Client: What surface does this nanobody cover?

Consultant: A largely hydrophobic patch of helices and neighbouring loops on the DinB protein from Paenibacillus. All structures and binding effects here are model predictions, not experimental findings.

Client: Here are the chains, numbered sequentially rather than by an antibody scheme.

Target: MTHPAIEMYDYHVWEISRIIDRLKEIPEALYRKEIASSFPSIAKTIAHIYIVDTVWFRTLQGTELEEAMRLSWANKDELENAPLLELEEKFKRLSRECSRFLREQEDLEKRITLNNPYAGIRETTLAEIVMQIVTHGTYHKGNISTMLRQTGHASVMTDFMYFLYLKE

Starting binder: EVQLQASGGGLVQAGGSLRLSCAASRSLPDYSTTGWYRQAPGKQRELVASIAGDGSTKYPDSVKGRFAISRDNAENTVYLQMNSLKPEDTAVYYCNTNLLDMFSFWGQGTQVTVSS

The predicted pose of the binder on its target:
């Protein structure tokens, strides 16, 4: 039986792919435009999703959380300025590696220690980290949808139930 | 857990200056962004200055040119220099440190009152 966290990660991959496909349809100037929102632009928002996905994937692989944050932040400027197609390839590579990693785990309910010297220590399951990846991605997809609508462009349908209908 | 201690508030006449301090209980990493926010009675909390780990700064138009944010990594402290103060700047000022939008920490507020 497939663990629910693997299905949710598959949803995350599909959701990001649909968002990127929609972003290919807008002008480059809009992709980079400064917009009053939680992030300054669509480009910076999508790069942020990638950075945080990388933090949590490094953490899943056993990197200490503080080090994972530091390593993933190091590429921030490059990612924010990257062409969308380059960022798409980075997402595809990350997603393949993370999906393979999750499918190879014998127990996604096993616990690891998250040691954040700023927030404290917590015991967390691998499945909970996956849910963090997914919920964070969906949150920022909402931000991107708002930025698109504020500029007169349609968003994209990424509801979880729609994903389930398409799997069949 | 990190603690943020905000200080430096007080009463000042219009046209005067104050310097607020946000002291962190440990070093603030390069991937952090520290900001000052203010909240006047009956208003929403608003950003007045932020400084990122790379040193870049951001200000809304209402304070641009009058407020300056700076960071002292040796003291784990972020400062807000407020010049040419106006009665409209009266508020409780809060500092916040944000780690990649993954973790967010607030200091307690310090009152700034600008008399006319």
């Amino acid at each position: 039986m497939t663990h629910p966290a693997i299905e949710m990660y598959d949803y995350h991959v599909w959701e990001i792919s649909r968002i990127i496909d929609r972003l290919k349809e807008i002008p480059e100037a809009l992709y980079r435009k400064e917009i009053a929102s939680s992030f300054p632009s669509i480009a910076k928002t999508i790069a942020h999703i990638y950075i945080v996905d990388t933090v949590w994937f490094r953490t899943l692989q056993g990197t200490e959380l503080e080090e994972a944050m530091r390593l993933s932040w190091a590429n921030k400027d490059e990612l924010e300025n990257a062409p969308l197609l380059e960022l798409e390839e980075k997402f595809k590579r990350l997603s393949r590696e993370c999906s393979r990693f999750l499918r190879e785990q014998e127990d996604l309910e096993k616990r690891i220690t998250l040691n954040n010297p700023y927030a404290g220590i917590r015991e967390t399951t691998l499945a909970e980290i996956v849910m963090q990846i997914v919920t964070h991605g969906t949150y920022h997809k909402g931000n991107i949808s708002t930025m698109l609508r504020q500029t007169g462009h349609a968003s994209v349908m990424t509801d979880f139930m729609y994903f389930l209908y398409l799997k069949e | 857990e990190v603690q943020l201690q905000a200080s430096g508030g007080g009463l000042v006449q219009a046209g005067g200056s104050l310097r607020l301090s946000c002291a962190a209980s440990r070093s603030l990493p390069d991937y952090s962004t520290t900001g000052w926010y203010r909240q006047a009675p009956g208003k929403q909390r608003e950003l007045v200055a932020s400084i990122a780990g790379d040193g870049s700064t951001k200000y809304p138009d209402s304070v641009k040119g009058r407020f300056a944010i700076s960071r002292d990594n040796a003291e784990n402290t972020v400062y807000l220099q407020m010049n040419s103060l106006k009665p409209e700047d009266t508020a409780v000022y809060y500092c916040n440190t944000n780690l990649l939008d993954m973790f967010s920490f607030w200091g307690q507020g310090t009152q700034v009152t600008v008399s006319s």

How do they meet?

Consultant: The binder's CDR1 and CDR3 loops gather around target Met69, Trp73 and Tyr118, while framework Val2 makes a backbone hydrogen bond with that tyrosine. Each candidate modifies the parent, meaning the best design so far.

Client: What do Arg26Ile, Leu99Lys and Phe103Ile do?

Consultant: Predicted affinity decreases sharply, with no reliable pose. In the parent, Arg26 touches target Pro117 and Tyr118, while Leu99 and Phe103 flank target Met69. Adding charge and removing a ring probably spoils that oily packing.

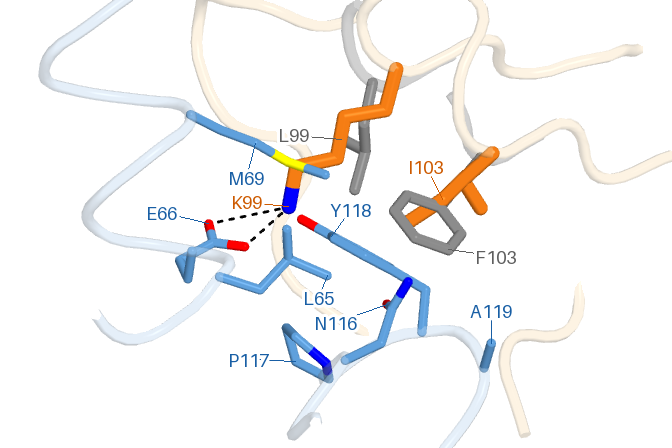
Phe103Ile and Leu99Lys, with old side chains gray and new ones orange, near target Leu65, Met69 and Tyr118 in blue. Here and below, any dashes link polar atoms that lie close in one sampled model; the text goes by what most predictions agree on, which may be fewer bonds.

Client: And Arg26Leu, Asp101Thr and Phe105Pro?

Consultant: This candidate is far less likely to bind, by the model, and its placement is uncertain. Parent Asp101 meets target Phe39, and parent Phe105 covers target Tyr118 and Ala119. Proline may remove that cover and distort CDR3.

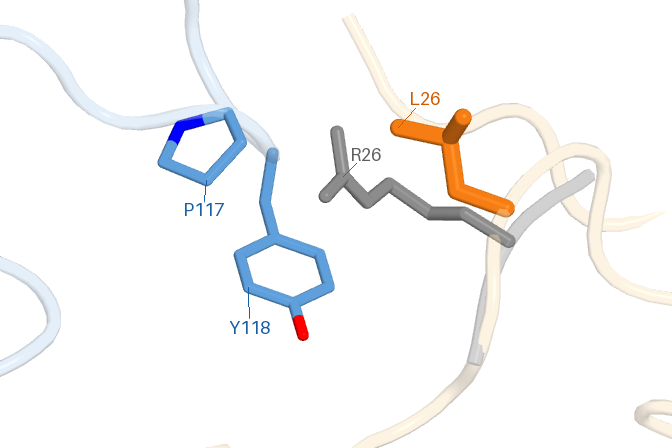
Arg26Leu, overlaid on the parent's pose, beside target Pro117 and Tyr118.

Client: What about Tyr31Asn, Leu99Ser and Leu100Ile?

Consultant: They are predicted to be very harmful, leaving no dependable pose. All three original side chains touch target Met69, whose nonpolar surface probably suits small, polar asparagine and serine poorly.

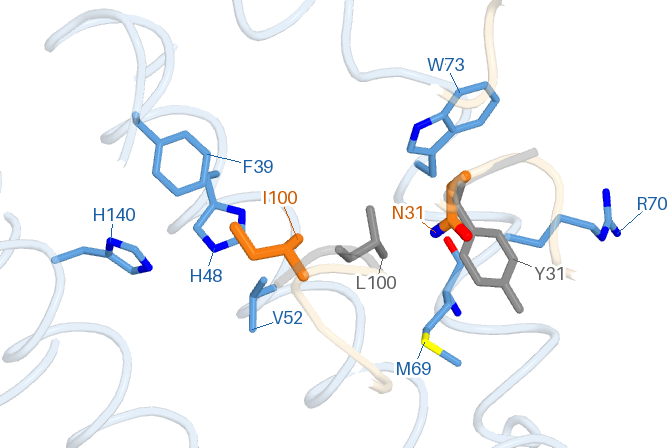
Tyr31Asn and Leu100Ile, overlaid on the parent's pose, near target Met69, Arg70 and Trp73.

Client: And Tyr31Ile, Leu99Asp and Leu100Tyr?

Consultant: A much weaker binder is expected, without a clear pose. Parent Leu99 lies against target Met69 and Tyr118, where burying aspartate's charge could be costly.

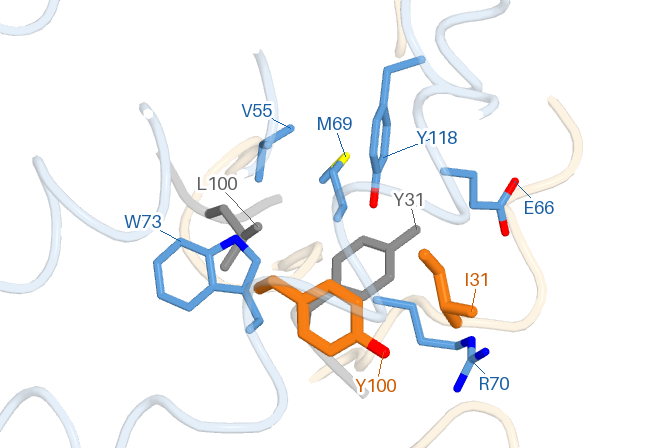
Leu100Tyr and Tyr31Ile near target Met69, Arg70 and Trp73.

Client: How do Pro29Leu, Tyr31Phe and Phe105Tyr fare?

Consultant: Predicted affinity falls steeply, and the new contacts are unresolved. Parent Pro29 and Phe105 both rest on target Tyr118. Losing proline's rigidity may loosen CDR1.

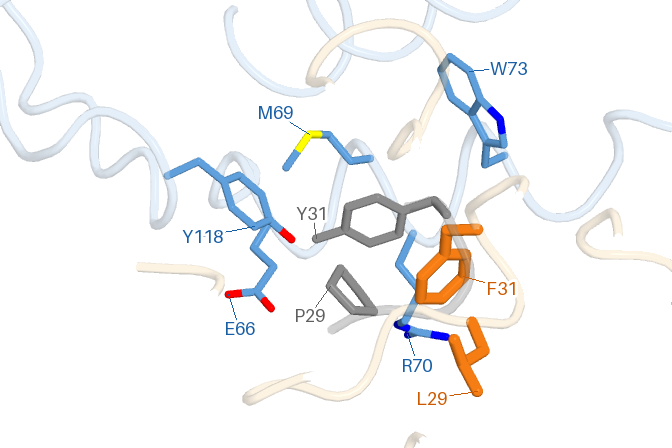
Tyr31Phe and Pro29Leu near target Met69, Trp73 and Tyr118.

Client: What about Tyr31Phe, Leu100Met and Asp101Arg?

Consultant: Predicted affinity increases, making this the parent. Binder Phe31 retains target Met69, Arg70 and Trp73, and binder Met100 retains target Met69 and Trp73. Binder Arg101 reaches target His48 as well as Phe39, though binder Asp30 slips away from target Trp73. Arginine's reach may help, but the substitutions share the credit.

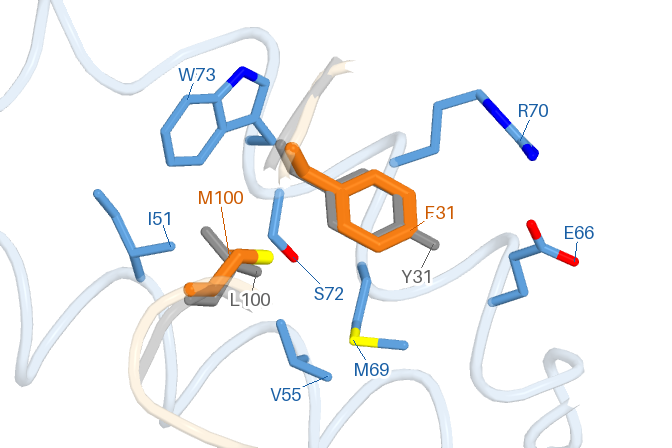
Tyr31Phe and Leu100Met near target Met69, Arg70 and Trp73.

Client: And Asp30Tyr, Arg101Lys and Phe105Tyr?

Consultant: This is expected to be a weaker binder. Tyr30 gains packing on target Arg70 and Trp73, while the new lysine and Tyr105 hydrogen-bond to the target's Ser38 backbone and Asn116, respectively. Lysine loses target His48, which may matter, but the contacts don't clearly explain the decline.

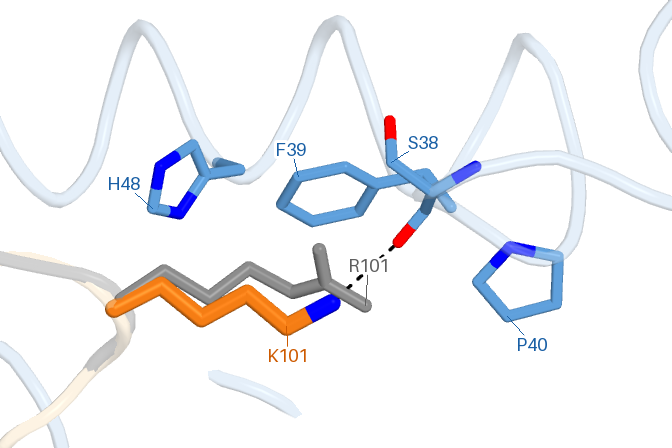
Arg101Lys near target Ser38, Phe39 and His48.

Client: What comes of Pro29Lys, Asp30Leu and Phe31Tyr?

Consultant: Binding becomes much less likely, by the model, and no convincing pose emerges. Tyrosine at 31 fits in the starting binder, so suspicion falls more on the other two, particularly removing proline from target Tyr118.

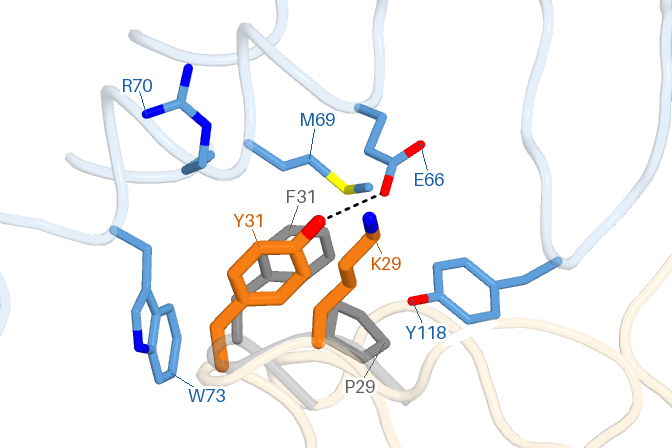
Phe31Tyr and Pro29Lys near target Met69, Trp73 and Tyr118.

Client: And Arg26Tyr, Pro29Ile and Leu99His?

Consultant: The set is predicted to be very harmful, with no settled placement. All three parent residues touch target Tyr118, and Arg26 in this parent also forms a salt bridge with target Glu66. Disturbing the tyrosine's partners together may be too much.

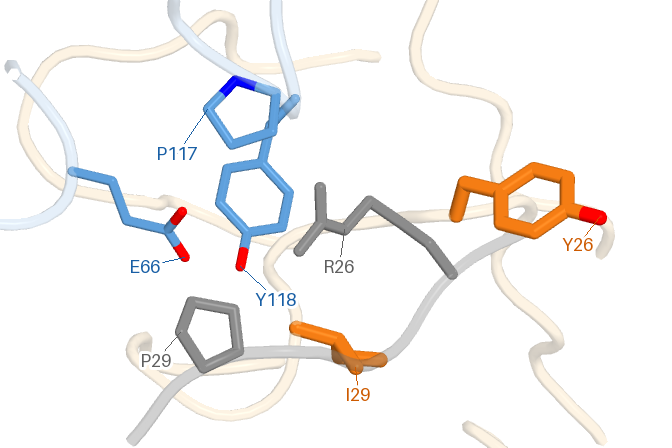
Arg26Tyr and Pro29Ile, overlaid on the parent's pose, near target Glu66, Pro117 and Tyr118.

Client: How about Arg26Ile, Ser27Pro and Asp30Val?

Consultant: This candidate is expected to be a stronger binder and becomes the parent. Binder Ile26 gives up arginine's salt bridge and hydrogen bond but stays against target Tyr118, which binder Pro27, like serine, only grazes. Binder Val30 settles on target Trp73, and binder Met100 gains target Ser72. Nonpolar packing and a stiffer CDR1 may outweigh the losses.

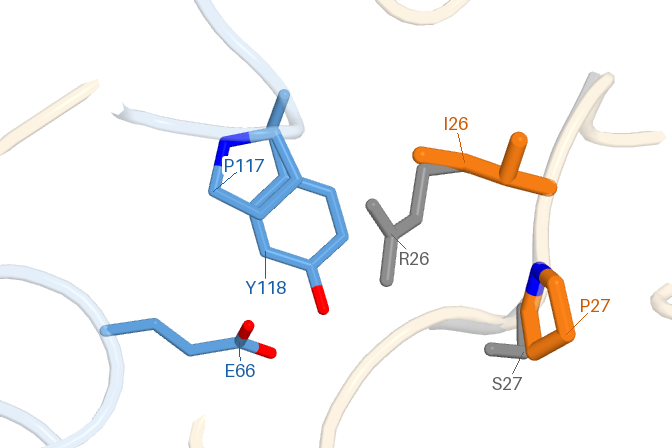
Arg26Ile and Ser27Pro near target Glu66, Pro117 and Tyr118.

Client: What do Val30Arg, Phe31Asn and Arg101Lys do?

Consultant: Predicted affinity drops greatly, with no trustworthy pose. Parent Val30 and Phe31 both lean on target Trp73, and polar replacements probably cover its ring poorly.

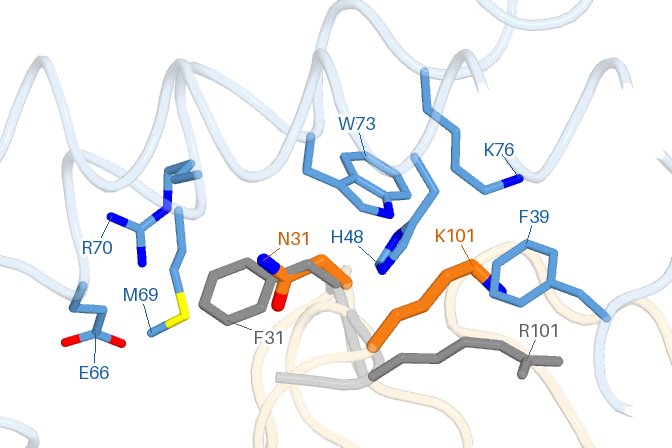
Arg101Lys and Phe31Asn, overlaid on the parent's pose, near target Phe39, His48 and Trp73.

Client: And Pro27Ala, Phe31Trp and Phe103Tyr?

Consultant: By the model, this is far less likely to bind, and its position is unclear. Parent Phe31 lies along the target helix bearing Met69, where tryptophan may be too bulky. Parent Phe103 nestles among target Trp56, Leu65, Met69 and Ala119, where a hydroxyl may lack a partner.

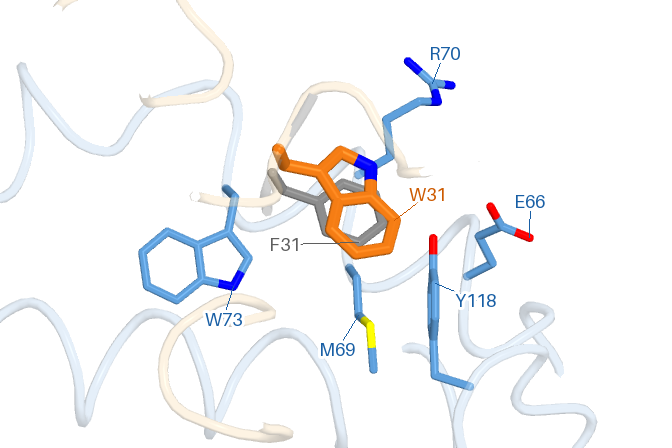
Phe31Trp near target Glu66, Met69, Arg70 and Trp73.

Client: What about Ile26Phe, Pro27Phe and Arg101Leu?

Consultant: They are predicted to be strongly harmful, with no credible pose. Leucine cannot replace arginine's side-chain hydrogen bonding at the target's Ser38 backbone, and the new rings may crowd target Tyr118.

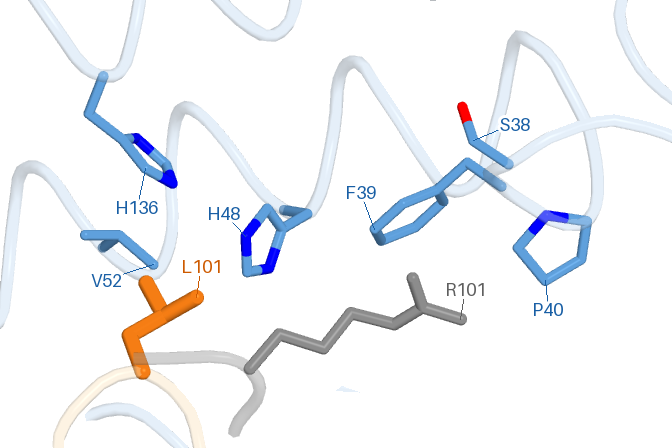
Arg101Leu, overlaid on the parent's pose, near target Ser38, Phe39 and His48.

Client: And Ile26Thr, Phe31Tyr and Phe105Leu?

Consultant: Predicted affinity decreases. Binder Tyr31 keeps phenylalanine's contacts, but Thr26 has no lasting partner and Leu105 loses target Ala119. Target Tyr118 gains a hydrogen bond from binder Thr97 while losing the one with binder Val2, suggesting a less favorable seating.

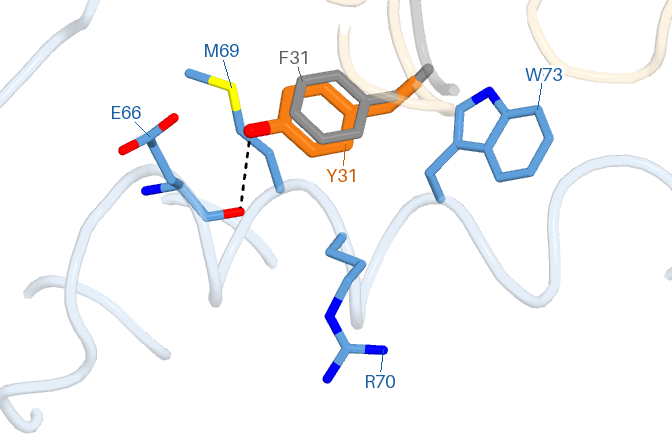
Phe31Tyr near target Glu66, Met69, Arg70 and Trp73.

Client: How do Ile26Val, Pro29Leu and Phe105Leu fare?

Consultant: The candidate is expected to bind far more weakly and cannot be placed reliably. All three positions touch target Tyr118 in the parent. The replacements remain hydrophobic, so shape probably matters too.

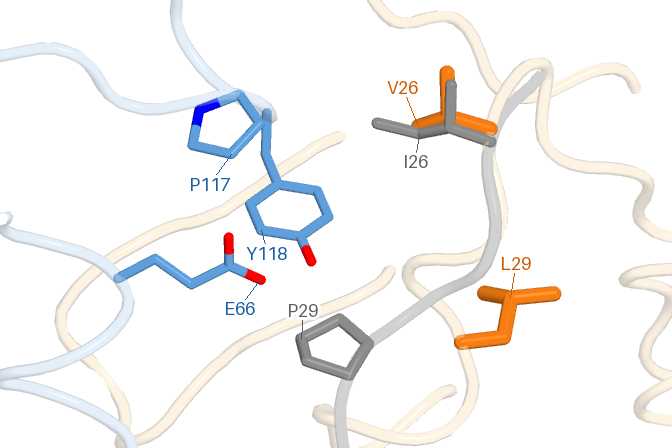
Ile26Val and Pro29Leu, overlaid on the parent's pose, near target Pro117 and Tyr118.

Client: What about Ile26Arg, Phe31Leu and Arg101Glu?

Consultant: Predicted affinity decreases greatly. Binder Arg26 hydrogen-bonds to the target's Pro117 backbone, but binder Leu31 keeps only target Arg70. The glutamate loses the bond to target Ser38 and merely brushes Phe39 and His48, while binder Val30 leaves target Trp73. Thinner packing probably outweighs the new contacts.

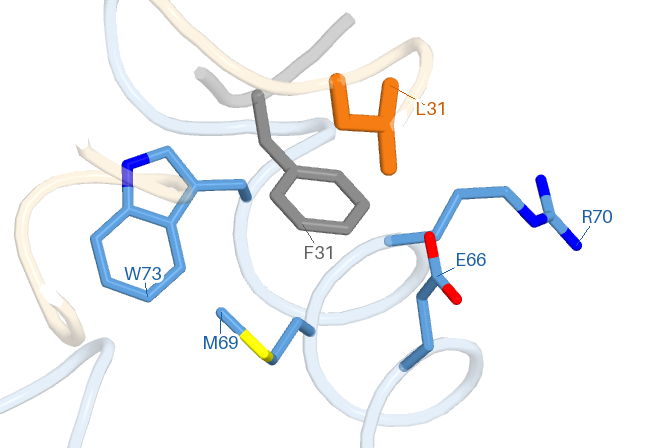
Phe31Leu near target Met69, Arg70 and Trp73.

Client: And Ile26Val, Pro29Asp and Phe103Val?

Consultant: These are predicted to be very harmful, leaving the pose undetermined. Aspartate puts charge where proline meets target Tyr118, and valine may underfill phenylalanine's site by target Trp56 and Leu65.

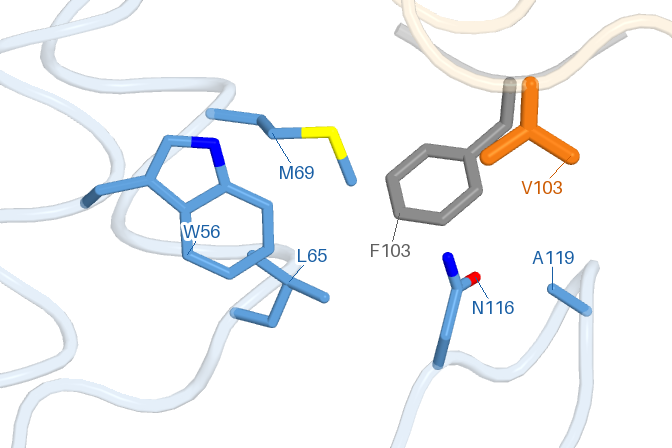
Phe103Val, overlaid on the parent's pose, near target Trp56, Leu65 and Met69.

Client: Which design is best overall?

Consultant: The one carrying Arg26Ile, Ser27Pro, Asp30Val, Tyr31Phe, Leu100Met and Asp101Arg. It is expected to be a much stronger binder than the start, with moderate confidence in its modelled interface.

Its sequence: EVQLQASGGGLVQAGGSLRLSCAASIPLPVFSTTGWYRQAPGKQRELVASIAGDGSTKYPDSVKGRFAISRDNAENTVYLQMNSLKPEDTAVYYCNTNLMRMFSFWGQGTQVTVSS

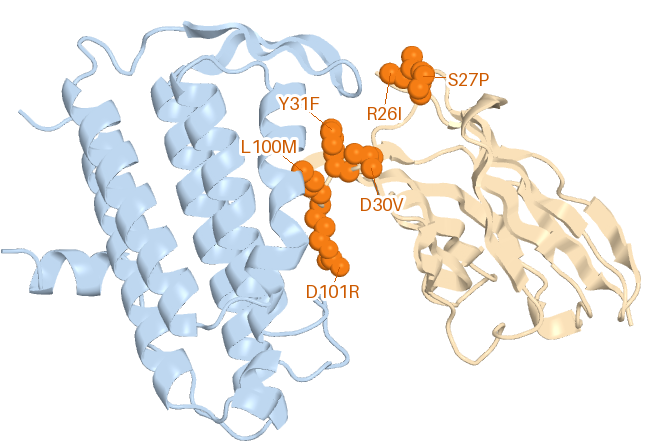
The final complex, with the target pale blue, the binder pale orange and side chains differing from the start as orange spheres.

Client: What does this target want from a binder?

Consultant: The predictions favor closely fitted nonpolar side chains. Binder Ile26, Pro29, Leu99 and Phe105 surround target Tyr118, backed by binder Val2's backbone bond. Binder Val30, Phe31 and Met100 cover target Trp73, while binder Phe103 and the unvaried Met102 sit against target Trp56 and Met69. At binder position 101, they favor a long hydrogen-bond donor, arginine, reaching target Ser38, Phe39 and His48.

They disfavor polar residues at binder position 99, nonaromatic or oversized ones at 31, and replacing Pro29, Phe103 or Phe105. Because the substitutions come in groups, each preference remains an inference.